The surface that this minibinder covered on its target, a replication protein from Bacilli (possibly a single domain of it), consisted of an exposed strand, the helix following it and several nearby loops rich in charged residues. All structures and outcomes described here were computed with a structural model and have not been checked by experiment.

Target sequence: MTSRKTKDERTRNWTFVVYPESAPENWREFLDELHVPWVESPLHDKDVNPDGELKKPHWHVLIMFSGKKTYDQIREITQKIRSPNPQKCANAKGMVRYFAHMDNPEKFQYAKSDIIAHGGAEIASYLSVTSAERYELIREMMSLVLLQSFKSTIK

Starting sequence of the 63-residue binder: MDLEDIFELAAEELDNLEALREFVIREGKRRGYKAYYDEDGPHMVHLEDEKGIVMLFPLGDVQ

Predicted complex (target, then binder):
Amino acid sequence: MTSRKTKDERTRNWTFVVYPESAPENWREFLDELHVPWVESPLHDKDVNPDGELKKPHWHVLIMFSGKKTYDQIREITQKIRSPNPQKCANAKGMVRYFAHMDNPEKFQYAKSDIIAHGGAEIASYLSVTSAERYELIREMMSLVLLQSFKSTIK
Amino acid sequence: MDLEDIFELAAEELDNLEALREFVIREGKRRGYKAYYDEDGPHMVHLEDEKGIVMLFPLGDVQ
């Protein structure tokens, strides 16, 4: 019938949270031994809940496999480091930028230089100015050019 | 084309955050997920199935 295949439960990019309170001391080494690119956020120790209460300190992790993995395969990883269950991640660029709240000005601003690429993850292009910021810069430059032209016309 | 590939392409091609959010929600619903944007939380579109939240799509709060 119509939906011949159920939702695809496999994907390449996965995200999960790591709590310092519960994670084993060697959790980073464990992830490194998977030999896949992964990204570590700054320690989020200043996030607040909607009710204003401080969230428990945590890291965000993005792990990027070359081949698709199932939820259960990633859950084995998170269980070994005592992390909550993982979730699929779409928009990897947006997720890495979220690690420092780069596009969320109302939240506490962590330093993007504190985002750590592991296992050969390449994130430099993710941390550049957004398309919106680039467009704003272009608009400002065009305004300067138009202003110069206007001054020349008016004399 | 897999949902994740479609969403990555959309994130690269759509400059308007509202249009991107609407596309991701509509495409998620078309594929049978409960899809919603959490304004007060992590500022992400969440896709849920019967097991809970299965995919996160981050959006900036800008604009």
């Amino acid at each position: 019938m119509t939906s011949r295949k159920t939702k695809d439960e496999r994907t390449r990019n996965w995200t999960f949270v790591v709590y310092p309170e519960s994670a084993p001391e060697n959790w980073r080494e464990f992830l490194d031994e998977l030999h896949v690119p992964w990204v570590e956020s700054p320690l989020h120790d200043k996030d607040v809940n909607p009710d204003g209460e401080l969230k428990k300190p945590h890291w965000h992790v993005l792990i990027m496999f070359s081949g698709k993995k199932t939820y259960d395969q990633i859950r084995e990883i998170t269980q070994k480091i005592r992390s909550p269950n993982p979730q699929k991640c779409a928009n990897a660029k947006g997720m890495v930028r979220y690690f420092a709240h780069m596009d969320n000005p109302e939240k506490f601003q962590y330093a993007k230089s504190d985002i750590i690429a592991h296992g050969g993850a390449e994130i430099a292009s993710y941390l550049s100015v957004t398309s919106a910021e680039r467009y704003e810069l272009i608009r400002e430059m065009m305004s300067l050019v138009l202003l110069q032209s206007f001054k020349s016309t008016i004399k | 084309m897999d949902l994740e590939d479609i969403f990555e392409l959309a994130a690269e091609e759509l400059d308007n955050l509202e249009a991107l959010r609407e596309f991701v929600i509509r495409e998620g619903k078309r594929r049978g997920y409960k899809a919603y944007y959490d304004e007060d939380g992590p500022h992400m579109v969440h896709l849920e199935d019967e097991k809970g939240i299965v995919m996160l799509f981050p959006l900036g709060d800008v604009q």

In the starting model, the binder's third strand ran alongside the target, with V54 and L56 making backbone hydrogen bonds to the target's K88–A90 segment. Binder M44 and P58 rested on the target helix around M95, and acidic residues near the binder's N-terminus paired with target R12 and K68. Each design was made from, and compared with, the best sequence up to that point, called the parent sequence.

F57N was predicted to weaken binding. In the parent sequence this phenylalanine projected from the binder's third strand onto target A90 and N91. With asparagine the binder could not be placed reliably, so its new contacts are unknown, but a small polar amide is probably a poor cover for the alanine's methyl group.

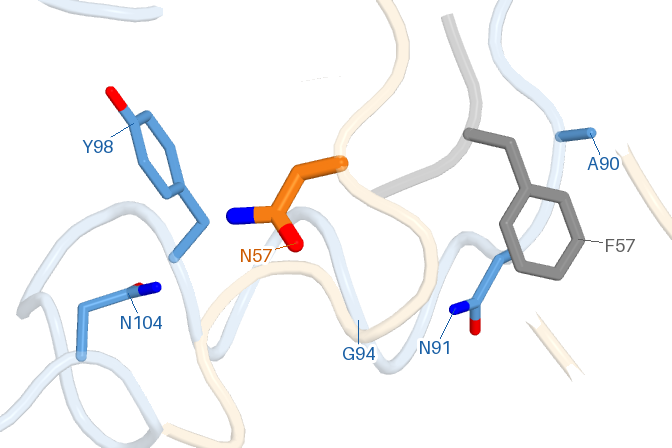
F57N laid onto the parent's pose, with the old side chain in gray, the new one in orange and target A90, N91, G94, Y98 and N104 in blue. Each close-up shows one of several predicted models, with close polar atoms joined by dashes; some don't hold up in repeat predictions, and the text doesn't count them.

I53K, earlier on the same strand, came out behind in the prediction. The isoleucine had leaned against target Q87, whereas the lysine variant gave no dependable arrangement of the complex. Lysine lacks the β-branching that suits a strand and adds positive charge near an already basic surface, and either could have contributed.

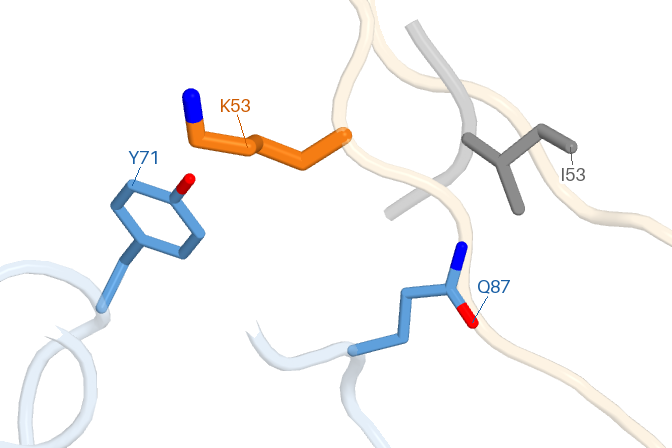
I53K superimposed on the parent's pose, beside target Y71 and Q87.

D61F left predicted binding about the same. The aspartate, in the binder's C-terminal loop, had shared a backbone hydrogen bond with target D103 while sitting close to the like charge of target E106. Phenylalanine lay against target K93, R97 and T130 instead, and the salt bridge from binder D5 to target R12 disappeared. The gains and losses may have cancelled.

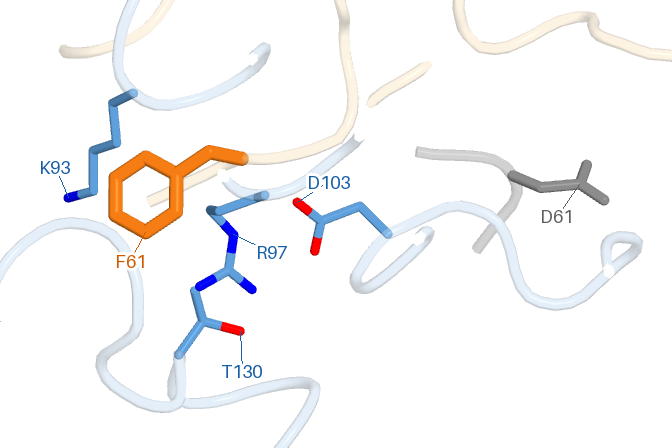
D61F with target K93, R97, D103 and T130, the parent binder laid onto the variant's pose.

The calculation disfavored D15T+I53Q. Binder D15 was a loop residue with no lasting target contact, while I53 had touched target Q87. No trustworthy pose emerged for the pair. The result was consistent with a preference for a branched hydrophobic residue at 53, although the two swaps were not tested separately.

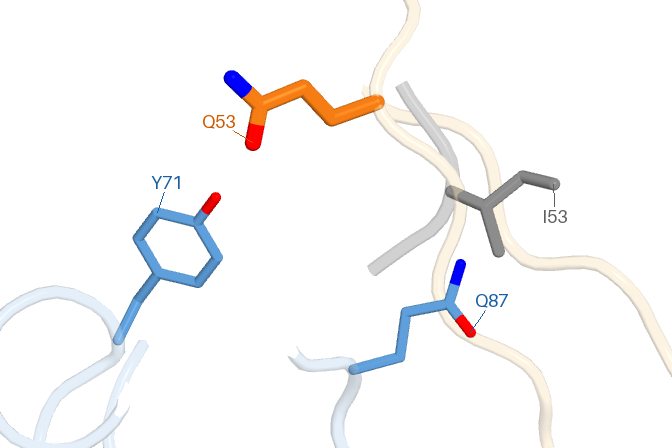
The I53Q swap overlaid on the parent's pose, with target Y71 and Q87.

With E8H, the binder was predicted to bind worse. From the binder's first helix, the glutamate had hydrogen bonded to the backbone of target N91 and A92. A carboxylate is a good acceptor for backbone NH groups, and histidine may have been unable to reproduce that geometry, though the variant's placement was too uncertain to tell.

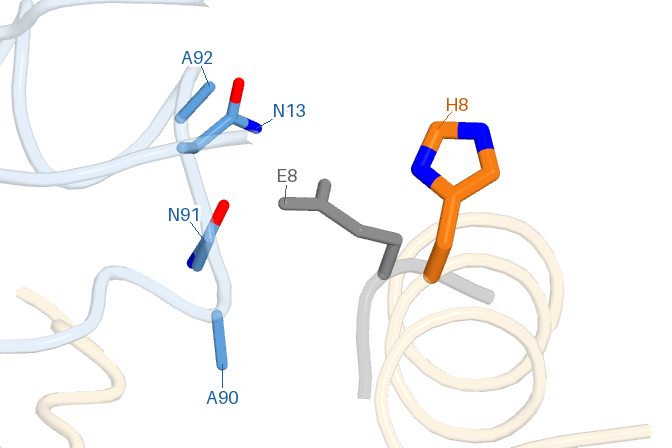
E8H near target N13, A90, N91 and A92.

K51M was disfavored by the calculation. This binder loop lysine had no persistent partner on the target, and the model did not settle on a position for the methionine variant. The contacts did not explain the result.

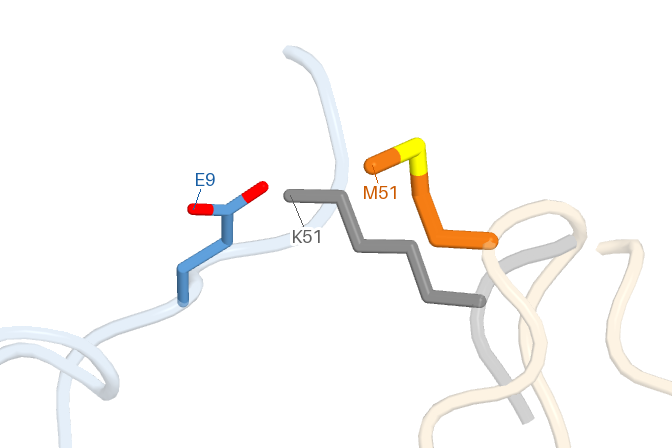
K51M set onto the parent's pose, next to target E9.

M44Y, on the binder's second strand, fell behind in the prediction. Methionine had nestled against M95 and Y98 of the target helix, and with tyrosine there was no convincing docked structure. A flexible nonpolar chain plausibly fitted this patch better than a rigid, bulkier ring with a hydroxyl group.

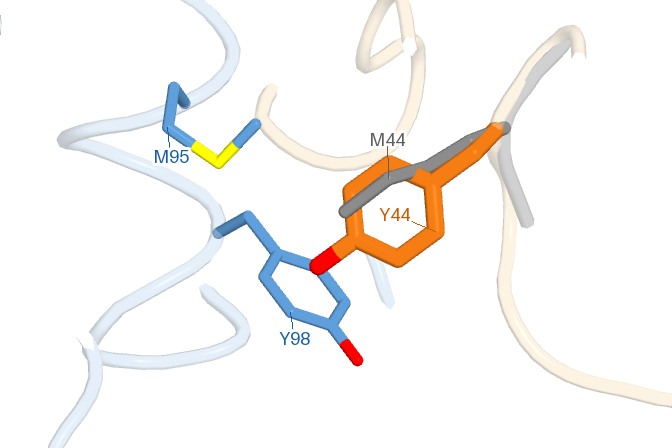
M44Y in the parent's pose, with target M95 and Y98.

G41D was predicted to strengthen binding greatly. The glycine, in the loop before the binder's second strand, had offered only a backbone hydrogen bond to target K107. Aspartate formed a salt bridge with that lysine and a hydrogen bond with target Y98, and satisfying both with one carboxylate probably accounted for much of the gain. Elsewhere, binder P42 lost its contact with Y98, but salt bridges appeared from binder D40 to target K55 and from binder K51 to target E9. This design became the parent sequence.

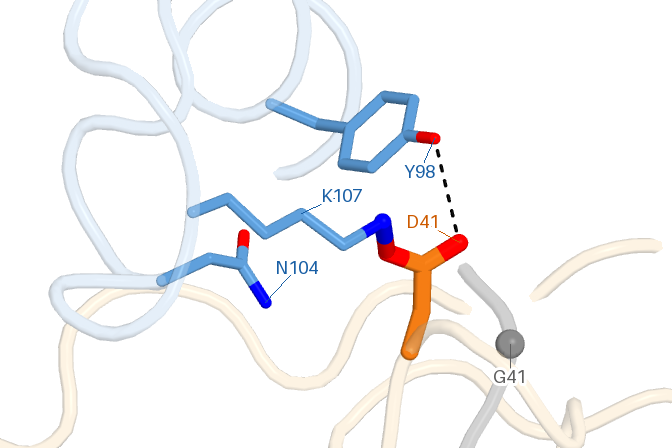
G41D with target Y98, N104 and K107.

E13I made no appreciable difference to the prediction. Neither glutamate nor isoleucine kept in contact with the target from this position in the binder's first helix, and the parent sequence stayed as it was.

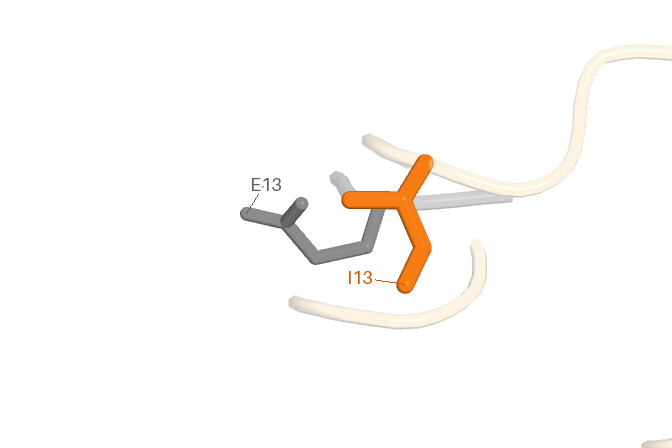
E13I, with no target residue near enough to be drawn.

L17K came out ahead in the prediction. Leucine, in the binder's second helix, had made no stable contact, and lysine only grazed target D103. Binder V54 also gained contact with target Q87, while binder D40 lost its salt bridge to target K55. A positive charge may have suited the acidic D103, though so light a touch was a thin explanation. The swap was carried forward with G41D.

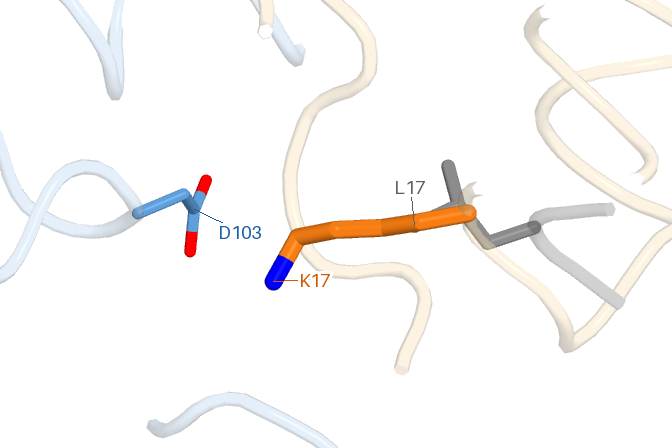
L17K beside target D103.

The F57V design was predicted to bind worse. Valine still touched target A90 but did not reach N91 as the ring had, and neighboring binder P58 also lost its packing against N91. Reduced coverage of that target loop may have outweighed the return of the bridge from binder D40 to target K55 and a new hydrogen bond from binder D41 to target N104.

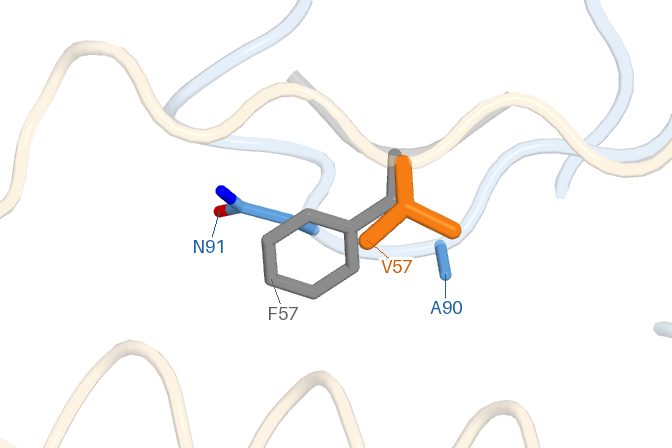
F57V with target A90 and N91.

D61G was favored by the calculation. In this parent sequence the aspartate had lain against target R97 and T130, with a backbone hydrogen bond to target D103. Glycine kept that bond and added another from its backbone to target K93, perhaps because it can adopt angles that are difficult for other residues. On the binder's first helix, E4 picked up target T11 and R12, and A11 met target N91. D61G joined the parent sequence.

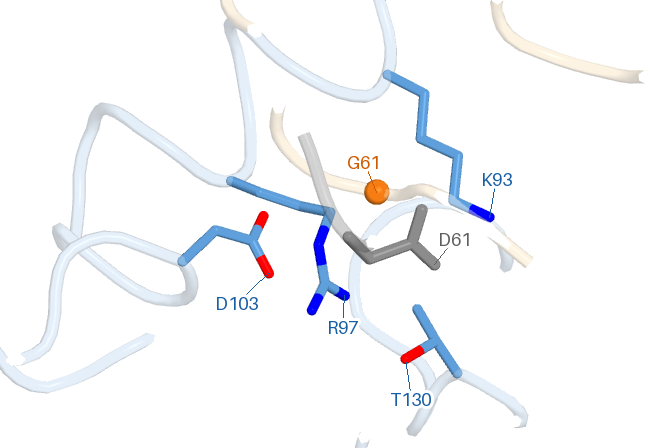
D61G among target K93, R97, D103 and T130.

E50Q came out level in the prediction. The glutamate, in a binder loop, had formed a salt bridge with target K7, whereas glutamine had no regular partner. That ion pair apparently contributed little, as is common where water competes for the charges. The swap was not kept.

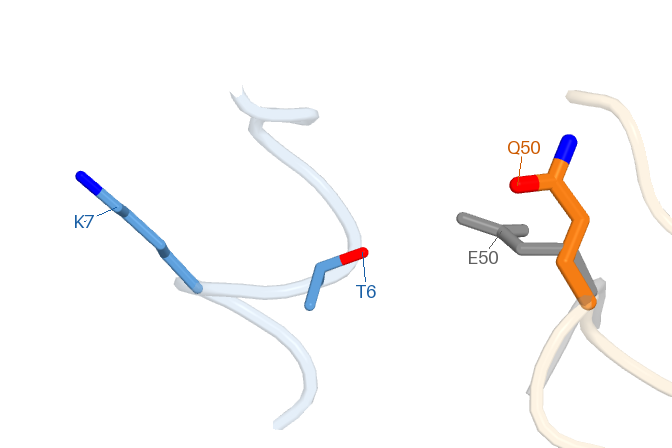
E50Q near target T6 and K7.

E13I+F57V was predicted to strengthen binding. Binder position 13 again stayed clear of the target, and valine again touched target A90 without reaching N91. Salt bridges formed from binder D2 to target R12 and from binder D40 to target K55, and binder E4 shifted from target T11 to A90. Binder E8 and A11 gave up contacts with target N91.

Separately, on earlier parent sequences, E13I had been neutral and F57V disfavored, so neither could be credited alone. The gain may have depended on their combination or on swaps acquired in between, and the contacts did not settle which. Both were carried forward.

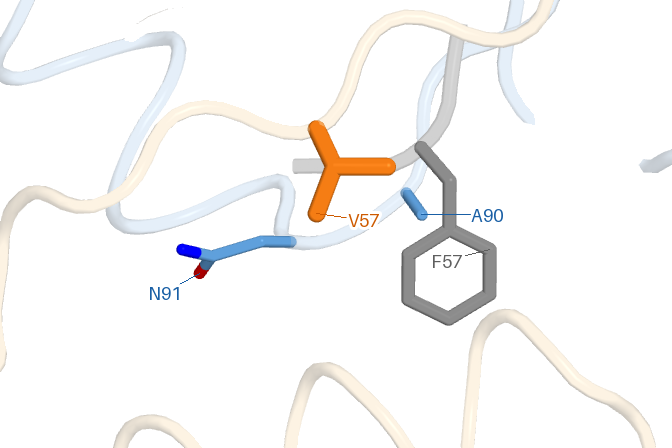
The F57V swap of E13I+F57V, with target A90 and N91.

F23E came out far behind in the prediction. Neither residue made sustained contact with the target from this site in the binder's second helix. Among several shifts elsewhere, binder D41 left target Y98 and bonded to N104, and binder D2 lost its bridge to target R12. The effect was presumably indirect, since a charge in place of an aromatic ring can disturb a small protein's own packing.

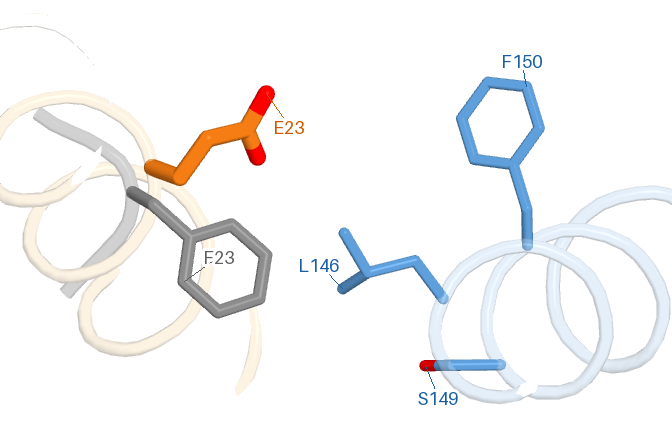
F23E with target L146, S149 and F150.

The calculation neither favored nor disfavored I53V. Isoleucine now sat against target Y71 and K88, and valine kept both contacts despite being one carbon smaller. Together with the lysine and glutamine designs, this suggested that a nonpolar, β-branched side chain mattered more here than its exact length. The parent sequence retained isoleucine.

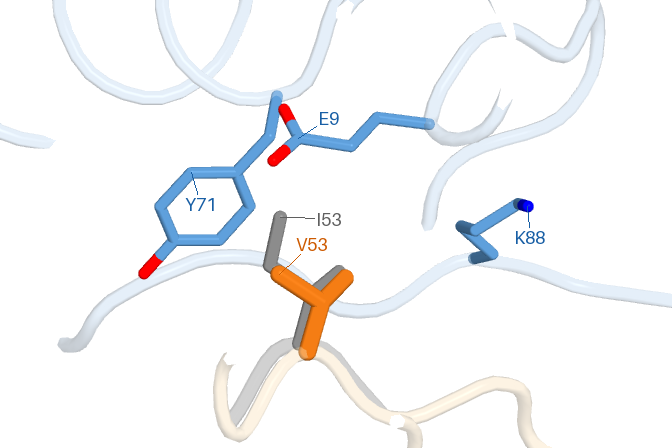
I53V alongside target E9, Y71 and K88.

M55Y+L56A, in the middle of the binder's third strand, was predicted to bind much worse. Tyrosine preserved the methionine's contacts with target K88 and A90 and added C89. Alanine maintained the backbone pairing and the contact with target Q87 but no longer reached target M95. Binder D2 and E4 also lost their holds on target R12 and A90, respectively. Leaving a gap beside the hydrophobic M95 was a plausible cause, although a cost from the tyrosine could not be excluded.

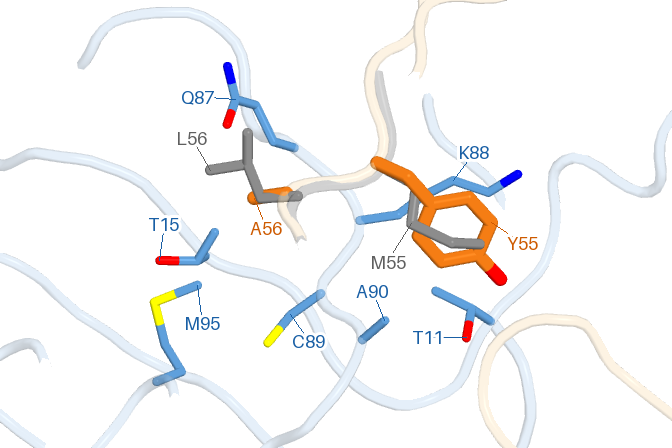
M55Y+L56A with target T11, T15, Q87, K88, C89, A90 and M95.

G61P was strongly disfavored by the calculation. Proline rested on target R97 and T130 and lacked the glycine's backbone hydrogen bond to target D103. Binder D41 also parted from target Y98 and ended up near the like charge of target E106. Phenylalanine at 61 had earlier given up the D103 bond without penalty, so the likelier problem was proline's rigid backbone altering how the binder sat.

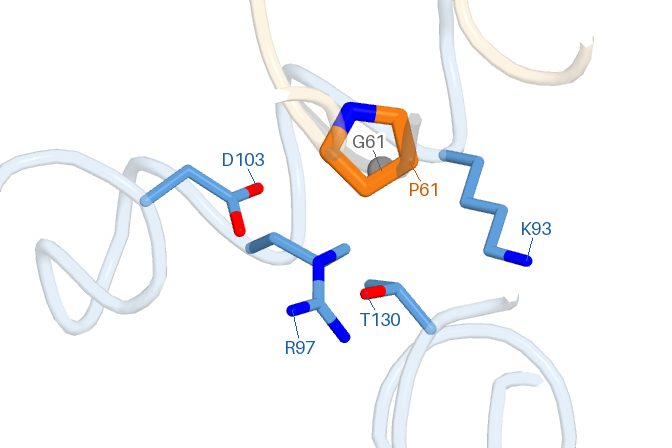
G61P near target K93, R97, D103 and T130.

L56F+V57A was predicted to weaken binding sharply. Phenylalanine held the leucine's backbone bonds and its contacts with target Q87 and M95, and also reached target T15, while alanine scarcely brushed target A90. Binder D41 again lost target Y98, bonding to N104 and approaching E106. The larger ring may have displaced the strand, or the alanine may have left A90 poorly covered. This design could not separate the two.

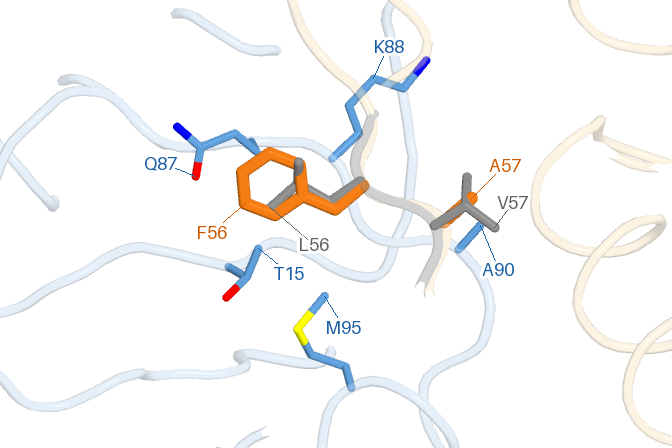
L56F+V57A with target T15, Q87, K88, A90 and M95.

The best design overall was E13I+L17K+G41D+F57V+D61G. It was predicted to bind far better than the starting sequence, and its interface was modelled with confidence.

Final sequence: MDLEDIFELAAEILDNKEALREFVIREGKRRGYKAYYDEDDPHMVHLEDEKGIVMLVPLGGVQ

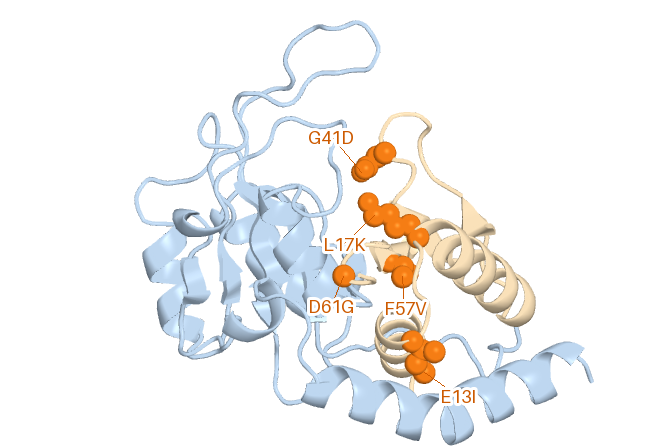
The whole final complex, with the target in pale blue, the binder in pale orange and the side chains that differ from the start as orange spheres.

For this target, the predictions favored a binder strand paired through its backbone with target K88 and A90 and lined with nonpolar side chains. Isoleucine or valine suited binder position 53, and the best design kept methionine at 55 and leucine at 56, with L56, M44 and P58 gathered around target M95. Binder position 57 did best with a hydrophobic group over target A90, either phenylalanine or valine depending on the rest of the sequence. Around this core, the clearest preference was for aspartate at binder 41, engaging target Y98 and K107, and its bond to Y98 was missing in several of the most disfavored designs. Lysine at binder 17 and glycine at 61, both near target D103, were also favored.

On the binder, the predictions argued against lysine at 53, asparagine at 57, tyrosine at 44, proline at 61 and paired aromatic and alanine swaps across 55 to 57. They also disfavored E8H, which removed a carboxylate bonded to the target's backbone, as well as K51M and F23E, even though those two positions had no steady target contact when they were changed.